Fitting a nanobody to a bacterial cyclic nucleotide-binding protein

This site asks a binder to handle charge, exposed backbone and greasy side chains all at once. The target, a bacterial cyclic nucleotide-binding domain-containing protein, presents a polar strand and loop beside a helix that mixes basic and hydrophobic residues. Polar groups buried there need partners to replace the water they lose.

Target sequence: MADLKTREVKKDEILIHAGEADNDLYRVESGKFLAFHVTGSRIDPIKVCEPGKFLGTLRFFLDIKRVLYFVALEDSTVTIIPGDQMKEQFPPWLANIGKSLSAKILDNIKLITNVGVKRKGELMSPLSIEEQRHFFGLIKKD

Starting nanobody: EVQLVESGGGVVQPGGSLRLSCVASRIISSLDFTAWYRQTPGNQRDWLATILEDDETFYADSVKGRFTVSRDNAKNTVYLQMNSLRPEDTALYYCRDEIGGYWGQGTLVTVSS

This is the structural model for those sequences.
């Protein structure tokens, strides 16, 4: 039986950085996060993650480096789930479902960034210029 | 509908210079948050430089000191001044409206001896 630790994440703190190889999962206990993808200097918002959601699933299921950034939109808390520990508890058929769903999400992210999406009626609205400047500034700092 | 048009590409020798232009062709387009990218065949587009509405600029390490991005608001145009060009700078160059996510058509730069 694993004793899982919690972590406080301040507003505007980036919990998961794209391009990194760390493989922990996080469960949102309070607050909320924005998942976003970066192409050069463009920020594409993917999803707002509220309590009960898991962060970092693309790395976990696909065994690839982090694809998305996750930033706290307000002071938040998460439970840290060691990725290796969780993989050992998955039956193979469930892990395969997670992998298949994650691959489809990754393909959609690549389509958005590579096709130069002329998006109307997107479920998650594009960021305003002020929001783009804000999040771009966060990723350019340490 | 937003349309971005790049121009100024061409053939130059190593060590040469070119200035690329990116023009927004509609009054509803904005170059307030504009970036330059380049692409070689079979590869993803590489980010090069970004200019914000207040003229703050950011550069990829590979082009710092050689490339300069600037804007002329009166002409609704963003420029990329490329100096000290090298053969590895040969690519299609694109501008993108980073707010709307729209690309231009690209302009070809060839650096060869």
């Amino acid at each position: 039986m694993a004793d899982l630790k919690t972590r406080e994440v301040k507003k505007d703190e980036i919990l998961i950085h794209a391009g990194e190889a760390d493989n922990d999962l996080y469960r949102v206990e309070s607050g909320k996060f924005l998942a976003f993808h970066v192409t050069g200097s463009r920020i594409d918002p993917i999803k707002v993650c509220e309590p009960g959601k898991f962060l970092g699933t693309l790395r976990f299921f696909l065994d690839i480096k982090r694809v998305l950034y996750f930033v706290a939109l307000e002071d938040s808390t998460v439970t840290i789930i060691p990725g290796d520990q969780m993989k050992e508890q998955f039956p193979p058929w469930l892990a395969n479902i997670g992998k298949s769903l994650s691959a489809k999400i990754l393909d959609n992210i690549k389509l958005i960034t590579n096709v130069g999406v002329k998006r109307k009626g997107e479920l998650m609205s594009p960021l305003s210029i002020e929001e783009q400047r804000h999040f771009f500034g966060l990723i350019k700092k340490d | 509908e937003v349309q971005l048009v790049e121009s100024g590409g061409g053939v130059v020798q190593p060590g040469g210079s070119l200035r690329l232009s990116c023009v927004a062709s509609r009054i509803i387009s904005s170059l307030d948050f504009t970036a330059w990218y380049r692409q070689t065949p079979g590869n993803q587009r590489d980010w090069l430089a970004t200019i914000l509405e207040d003229d703050e600029t950011f550069y990829a390490d590979s082009v710092k000191g050689r490339f300069t991005v600037s804007r002329d608001n009166a002409k609704n145009t963003v420029y990329l001044q490329m100096n000290s060009l090298r053969p590895e700078d040969t690519a299609l160059y694109y501008c993108r409206d980073e707010i709307g996510g729209y690309w231009g058509q690209g302009t070809l730069v060839t650096v060869s001896s």

All structures and effects described here come from comparing computed predictions, not from measurement. Numbering runs sequentially along each chain, not by an antibody scheme.

At the start, the binder's Y37, T50, R96, E98 and I99 hydrogen-bond to the target's T39–R42 stretch, while its F33, L52, D54 and F58 meet the helix carrying R133 and F136. Each round changes the binder and is compared with the reference, the best design so far.

Round 1 makes L52F+E53D in CDR2, which is expected to strengthen the complex. L52 lay against only the target's R133, whereas the phenyl ring also covers Q132 and F136. E53 grazed the target's I129 and R133; the shorter D53 rests on I129 and forms a salt bridge with R133. Framework W47 gains contacts with the target's S41, F136 and K140, while binder residues D32, F33 and R96 each lose one. Either change could be responsible, and both enter the reference.

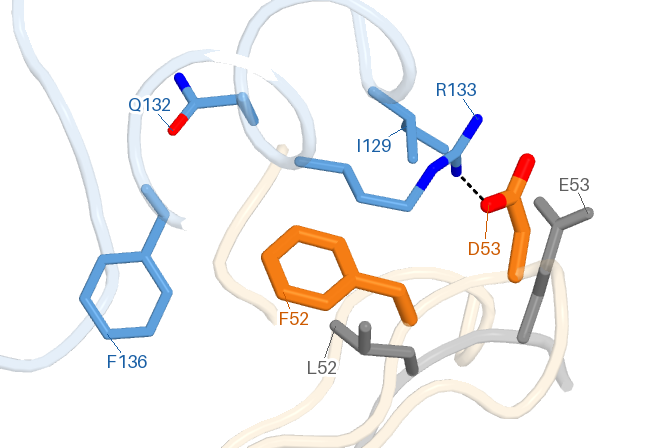
L52F+E53D beside the target's I129, Q132, R133 and F136, with old side chains gray, new ones orange and target residues blue. Throughout, dashed lines are the polar contacts of just the one model drawn; the text goes by what most predictions agree on, which may be fewer bonds.

In round 2, once D53E+E56D is made in CDR2, the predicted interaction is undermined. E53 gives up the salt bridge to the target's R133 and only brushes I129. D56 forms its own bridge to R133, but the binder's F52, D54 and F58 each lose some packing. The placement of an acid seems to matter more than its mere presence. The reference stays.

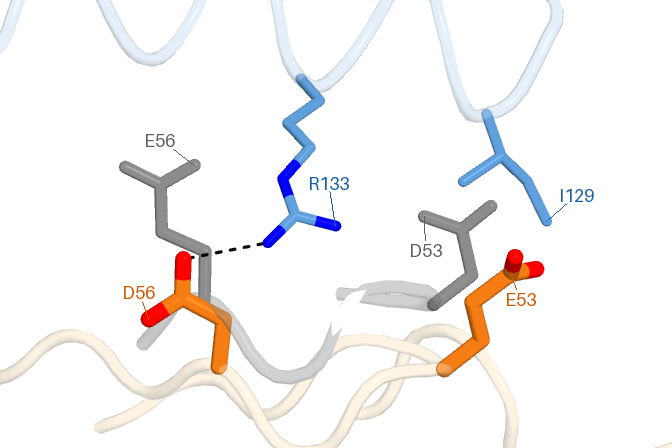
D53E+E56D with the target's I129 and R133.

Following E98Y+G100R in CDR3, round 3 shows severely impaired binding in the prediction. E98 hydrogen-bonded to the target's S41 and the backbone of R42, and G100 sat just within reach of R42. The variant has no reliable placement, so its contacts cannot be read. Removing an acid and adding an arginine beside a target arginine is a plausible cause. Neither change is kept.

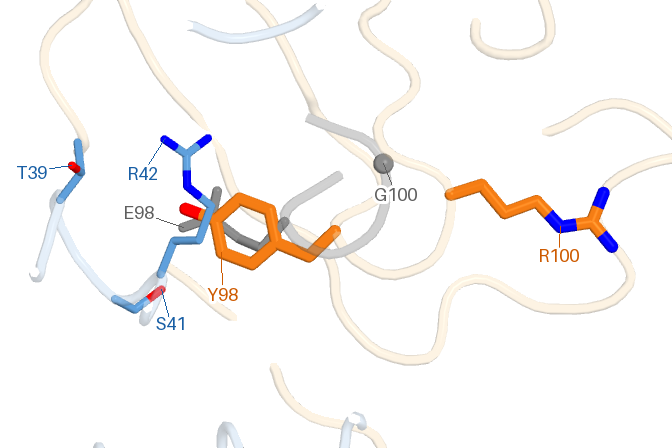
E98Y+G100R with the target's T39, S41 and R42.

Round 4 tries D53P+F58Q in CDR2, and predicted affinity falls sharply. No trustworthy complex emerges. Proline cannot supply D53's salt bridge, and glutamine is a polar substitute for a ring that lay across the target's F136, G137 and K140. Either loss might matter, and both changes are dropped.

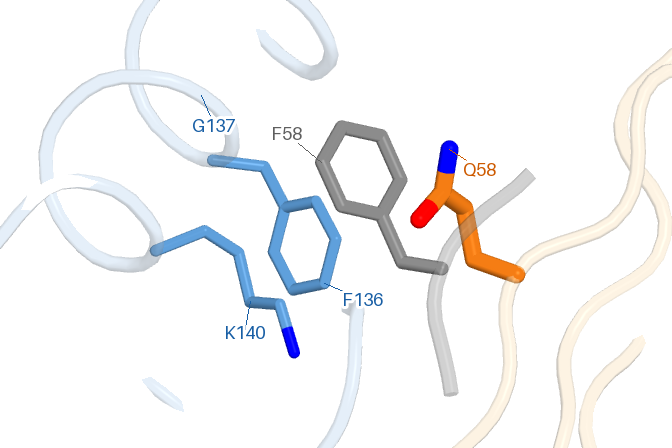
F58Q with the target's F136, G137 and K140.

In round 5, R96K+I99L in CDR3 yields what is predicted to be a tighter binder. R96 held its positive charge near the target's R42, while K96 makes no consistent contact, which may ease repulsion. L99 keeps the packing on the target's I129 and makes a backbone hydrogen bond to R42, one seen in the starting design but absent just before this change. The pair joins the reference.

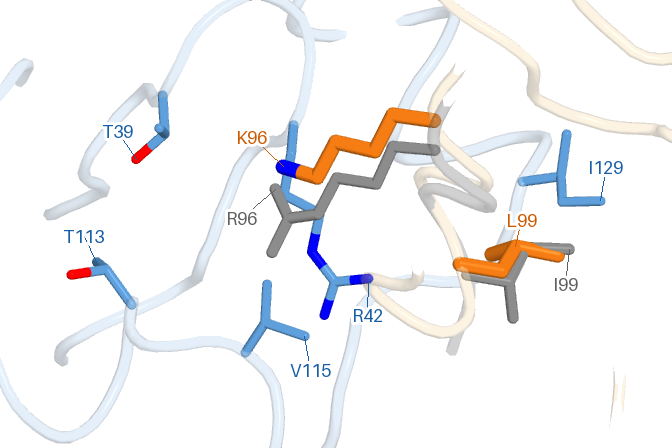
R96K+I99L with the target's T39, R42, T113, V115 and I129.

The predicted affinity conferred by round 6, D32S+E56V+G101K, exceeds that of the reference. In CDR1, S32 skims the target's I129 as D32 did, and in CDR2, V56 takes over E56's packing on R133. The new contacts come from CDR3, where G101 had no steady partner. K101 lies along the target's R42, forms a salt bridge with D44 and hydrogen-bonds to the backbone of I112 and T113. These partners probably offset the nearby like charge of R42, though the lysine is not tested alone. The binder's F52 slips off the target's F136. All three changes carry forward.

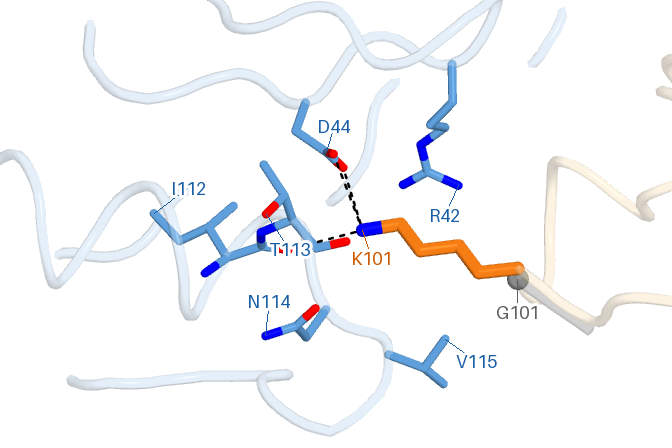
G101K with the target's R42, D44, I112, T113, N114 and V115.

Round 7 brings T50G+D53G+K101V, across CDR2 and CDR3, which is expected to weaken the complex greatly. The variant finds no dependable position. Three polar anchors go together: T50's hydrogen bond to the target's S41, D53's bridge to R133, and K101's network around D44. Their shares cannot be separated, and the reference stands.

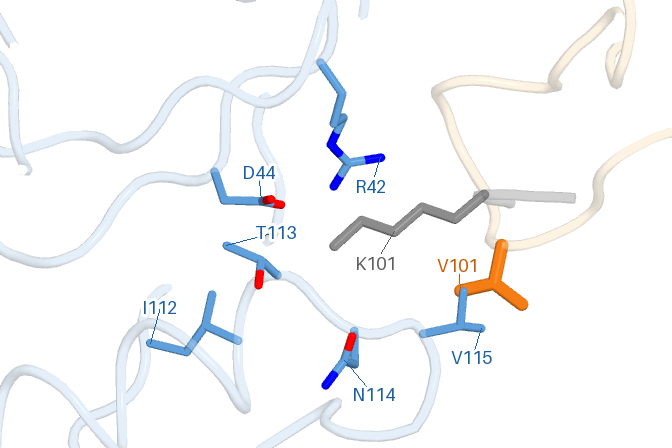
K101V laid onto the earlier design's pose, with the target's R42, D44 and I112 through V115.

Once F33L+A35T+D54Y is made in round 8, the modelled interaction is badly undermined. In CDR1, F33 rested on the target's Q132 and A35 lightly touched S41; in CDR2, D54 formed a salt bridge with R133. With no credible complex to inspect, the lost charge and crowding near S41 are only candidate explanations. The changes are discarded.

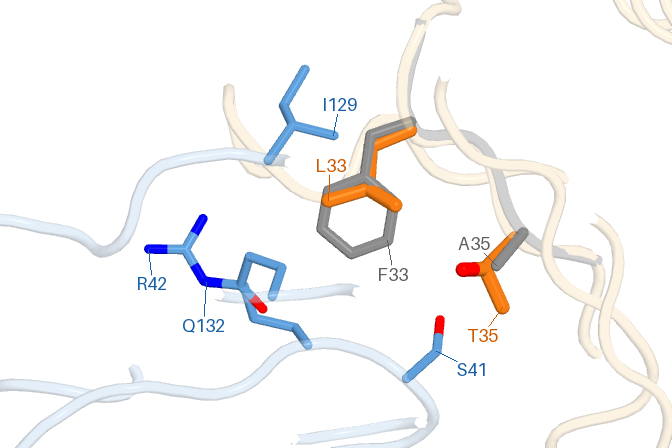
F33L+A35T laid onto the earlier design's pose, with the target's S41, R42, I129 and Q132.

Following S32V+D53R+D54E, round 9 shows heavily impaired predicted binding, and the variant cannot be placed with confidence. S32 was peripheral, but both aspartates paired with the target's R133. One now carries the same charge as that arginine and the other is a carbon longer, which probably disrupts the pairing. Nothing is retained.

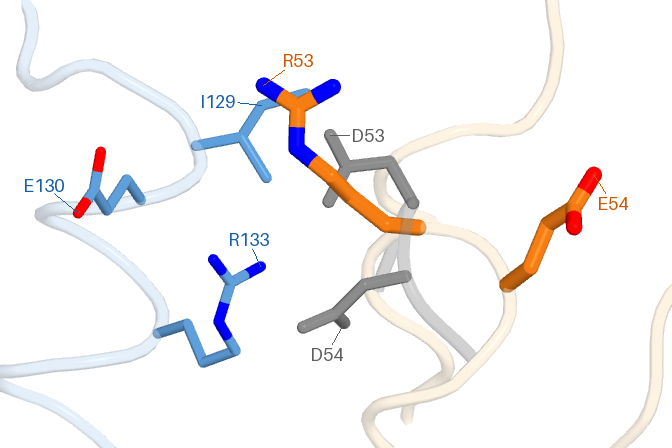
D53R+D54E laid onto the earlier design's pose, with the target's I129, E130 and R133.

Round 10 restores two starting residues with K96R+K101G, and predicted affinity goes down. Position 96 only grazes the target's T39 and R42 with either side chain. G101 loses all the lysine's contacts, including those to the target's D44, I112 and T113, which is the likelier cause. The binder's F52 regains the target's F136, but the reference keeps both lysines.

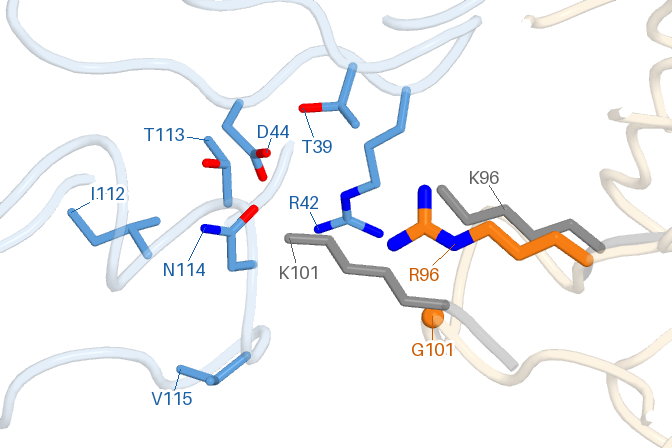
K96R+K101G with the target's T39, R42, D44 and I112 through V115.

In round 11, F33Y+D54Y+F58Y yields a far looser binder by prediction, with no settled pose. The rings that met the target's Q132 and F136 each gain a hydroxyl, which can be costly to bury. As in round 8, tyrosine also removes D54's charge from beside the target's R133. The reference is unchanged.

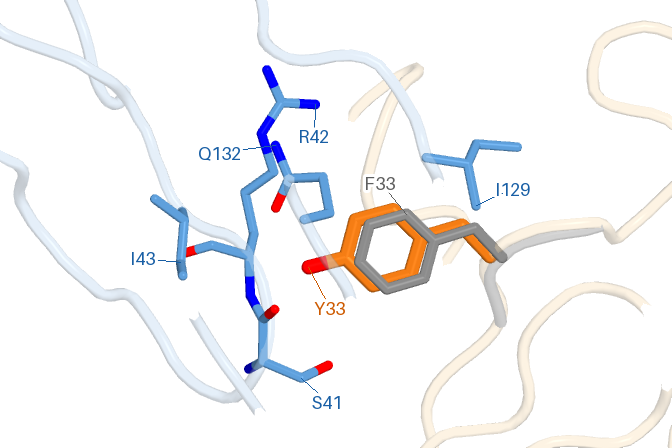
F33Y laid onto the earlier design's pose, with the target's S41, R42, I43, I129 and Q132.

The expected affinity conferred by round 12, S32V+F52Q+K101W, trails far behind the reference. The new contacts are uncertain. S32 contributed little visible contact, but glutamine removes the ring lying on the target's Q132 and R133, and bulky tryptophan cannot form a salt bridge with D44. These changes are set aside.

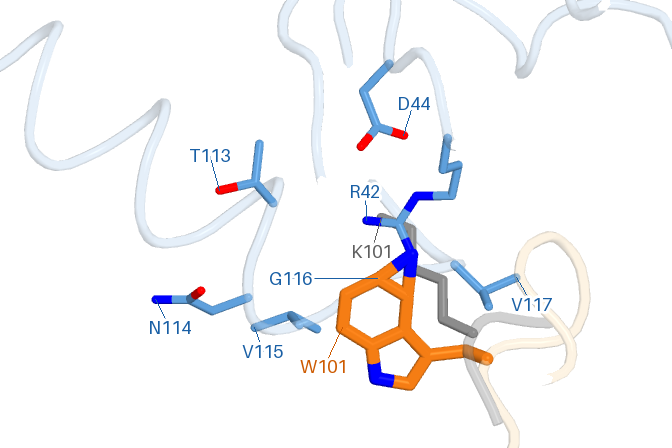
K101W with the target's R42, D44 and T113 through V117.

Round 13 combines F33L+F52H+D54S, which is expected to weaken the complex markedly. No convincing arrangement is found. All three positions faced the target's Q132 or R133, so two phenyl rings and a salt bridge are plausibly too much to give up on one small patch. None is adopted.

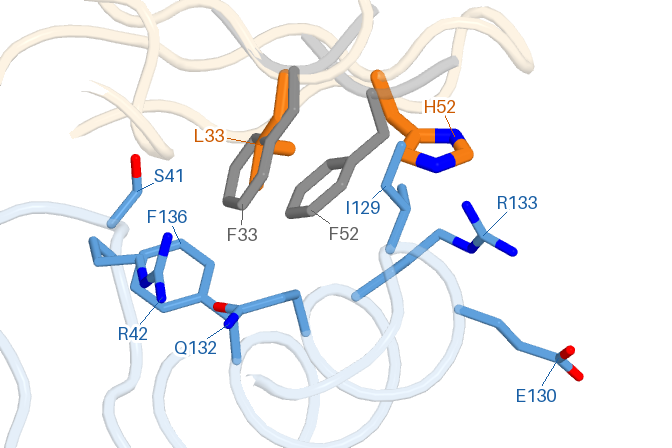
F33L+F52H laid onto the earlier design's pose, with the target's S41, R42, I129, E130, Q132, R133 and F136.

Once F33L+K101R is made in round 14, the predicted interaction is weakened. L33 still packs against the target's Q132, and R101 keeps the lysine's partners while adding G116. The binder's F52 picks up F136 and its V56 leaves R133. These contacts do not readily explain the decline. The pose survives, however, so F33L alone is unlikely to account for rounds 8 and 13. The reference holds.

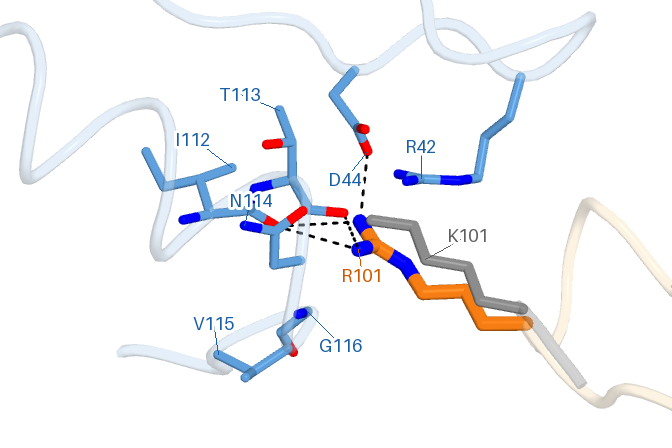
K101R with the target's R42, D44 and I112 through G116.

Following T50Y+F58M+L99P, round 15 shows much poorer predicted binding and no secure placement. Tyrosine is far larger than the threonine bonded to the target's S41, and methionine lacks the flat face that F58 laid on F136. Proline has no amide hydrogen and restricts the backbone where L99 bonded to the target's R42. Any of these could hurt, and all are dropped.

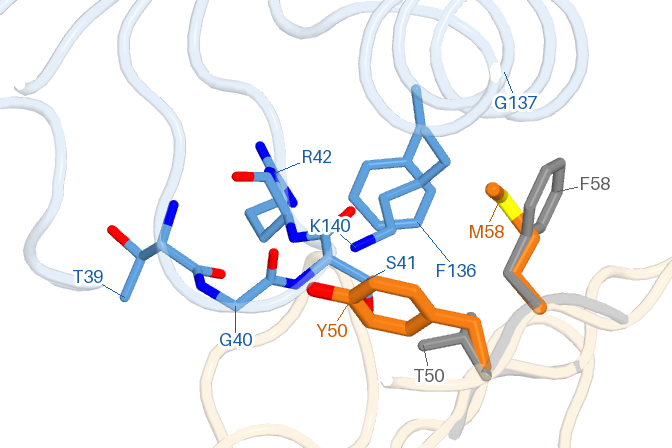
T50Y+F58M laid onto the earlier design's pose, with the target's T39 through R42, F136, G137 and K140.

Round 16 tests F33G+D53N, and predicted affinity drops steeply. G33 no longer reaches the target's Q132, and neutral N53 loses the bridge to R133; both merely brush I129. The binder's F52 and E98 gain some packing, while K96 sits near the like charge of the target's R42. The missing ring and charge probably outweigh those gains, and the reference remains.

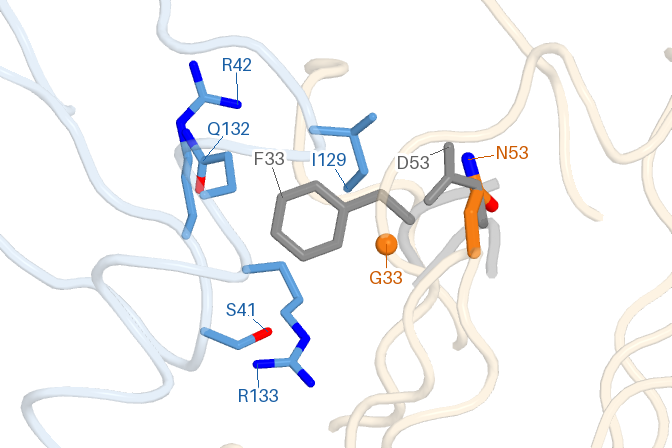
F33G+D53N with the target's S41, R42, I129, Q132 and R133.

The best design overall is therefore the reference from round 6, carrying D32S+L52F+E53D+E56V+R96K+I99L+G101K. It is predicted to bind far better than the start, with a confidently modelled interface.

Final nanobody: EVQLVESGGGVVQPGGSLRLSCVASRIISSLSFTAWYRQTPGNQRDWLATIFDDDVTFYADSVKGRFTVSRDNAKNTVYLQMNSLRPEDTALYYCKDELGKYWGQGTLVTVSS

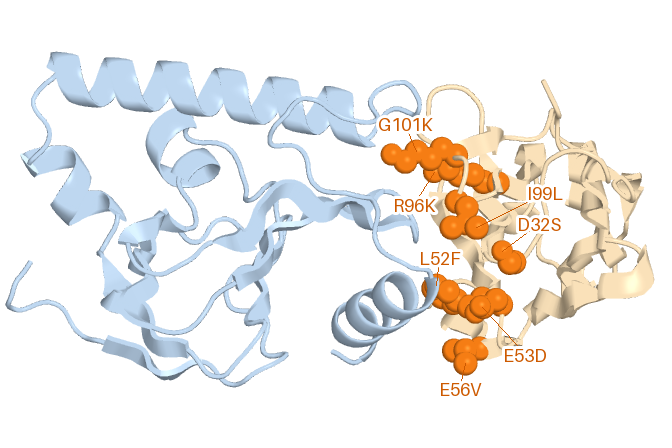
The whole final complex, with the target pale blue, the binder pale orange and side chains that differ from the start as orange spheres.

The predictions favor a binder that grips both the helix and the strand and loop beside it. Against the target's R133 they favor short acids at binder positions 53 and 54. Across its Q132, R133 and F136 they favor phenylalanines at 33, 52 and 58, supported by W47. Along the target's T39–R42 stretch, the favored hydrogen-bond partners are Y37, T50, E98 and the backbone of L99, whose side chain covers I129. Lysine at 101 reaches the target's D44 and the backbone of I112 and T113.

They disfavor designs that lengthen, neutralize or reverse those aspartates, replace those rings with smaller or more polar groups, or add positive charge near the target's R42 without a partner for it. Since every round combined changes, these preferences are firmer as a pattern than at any single position.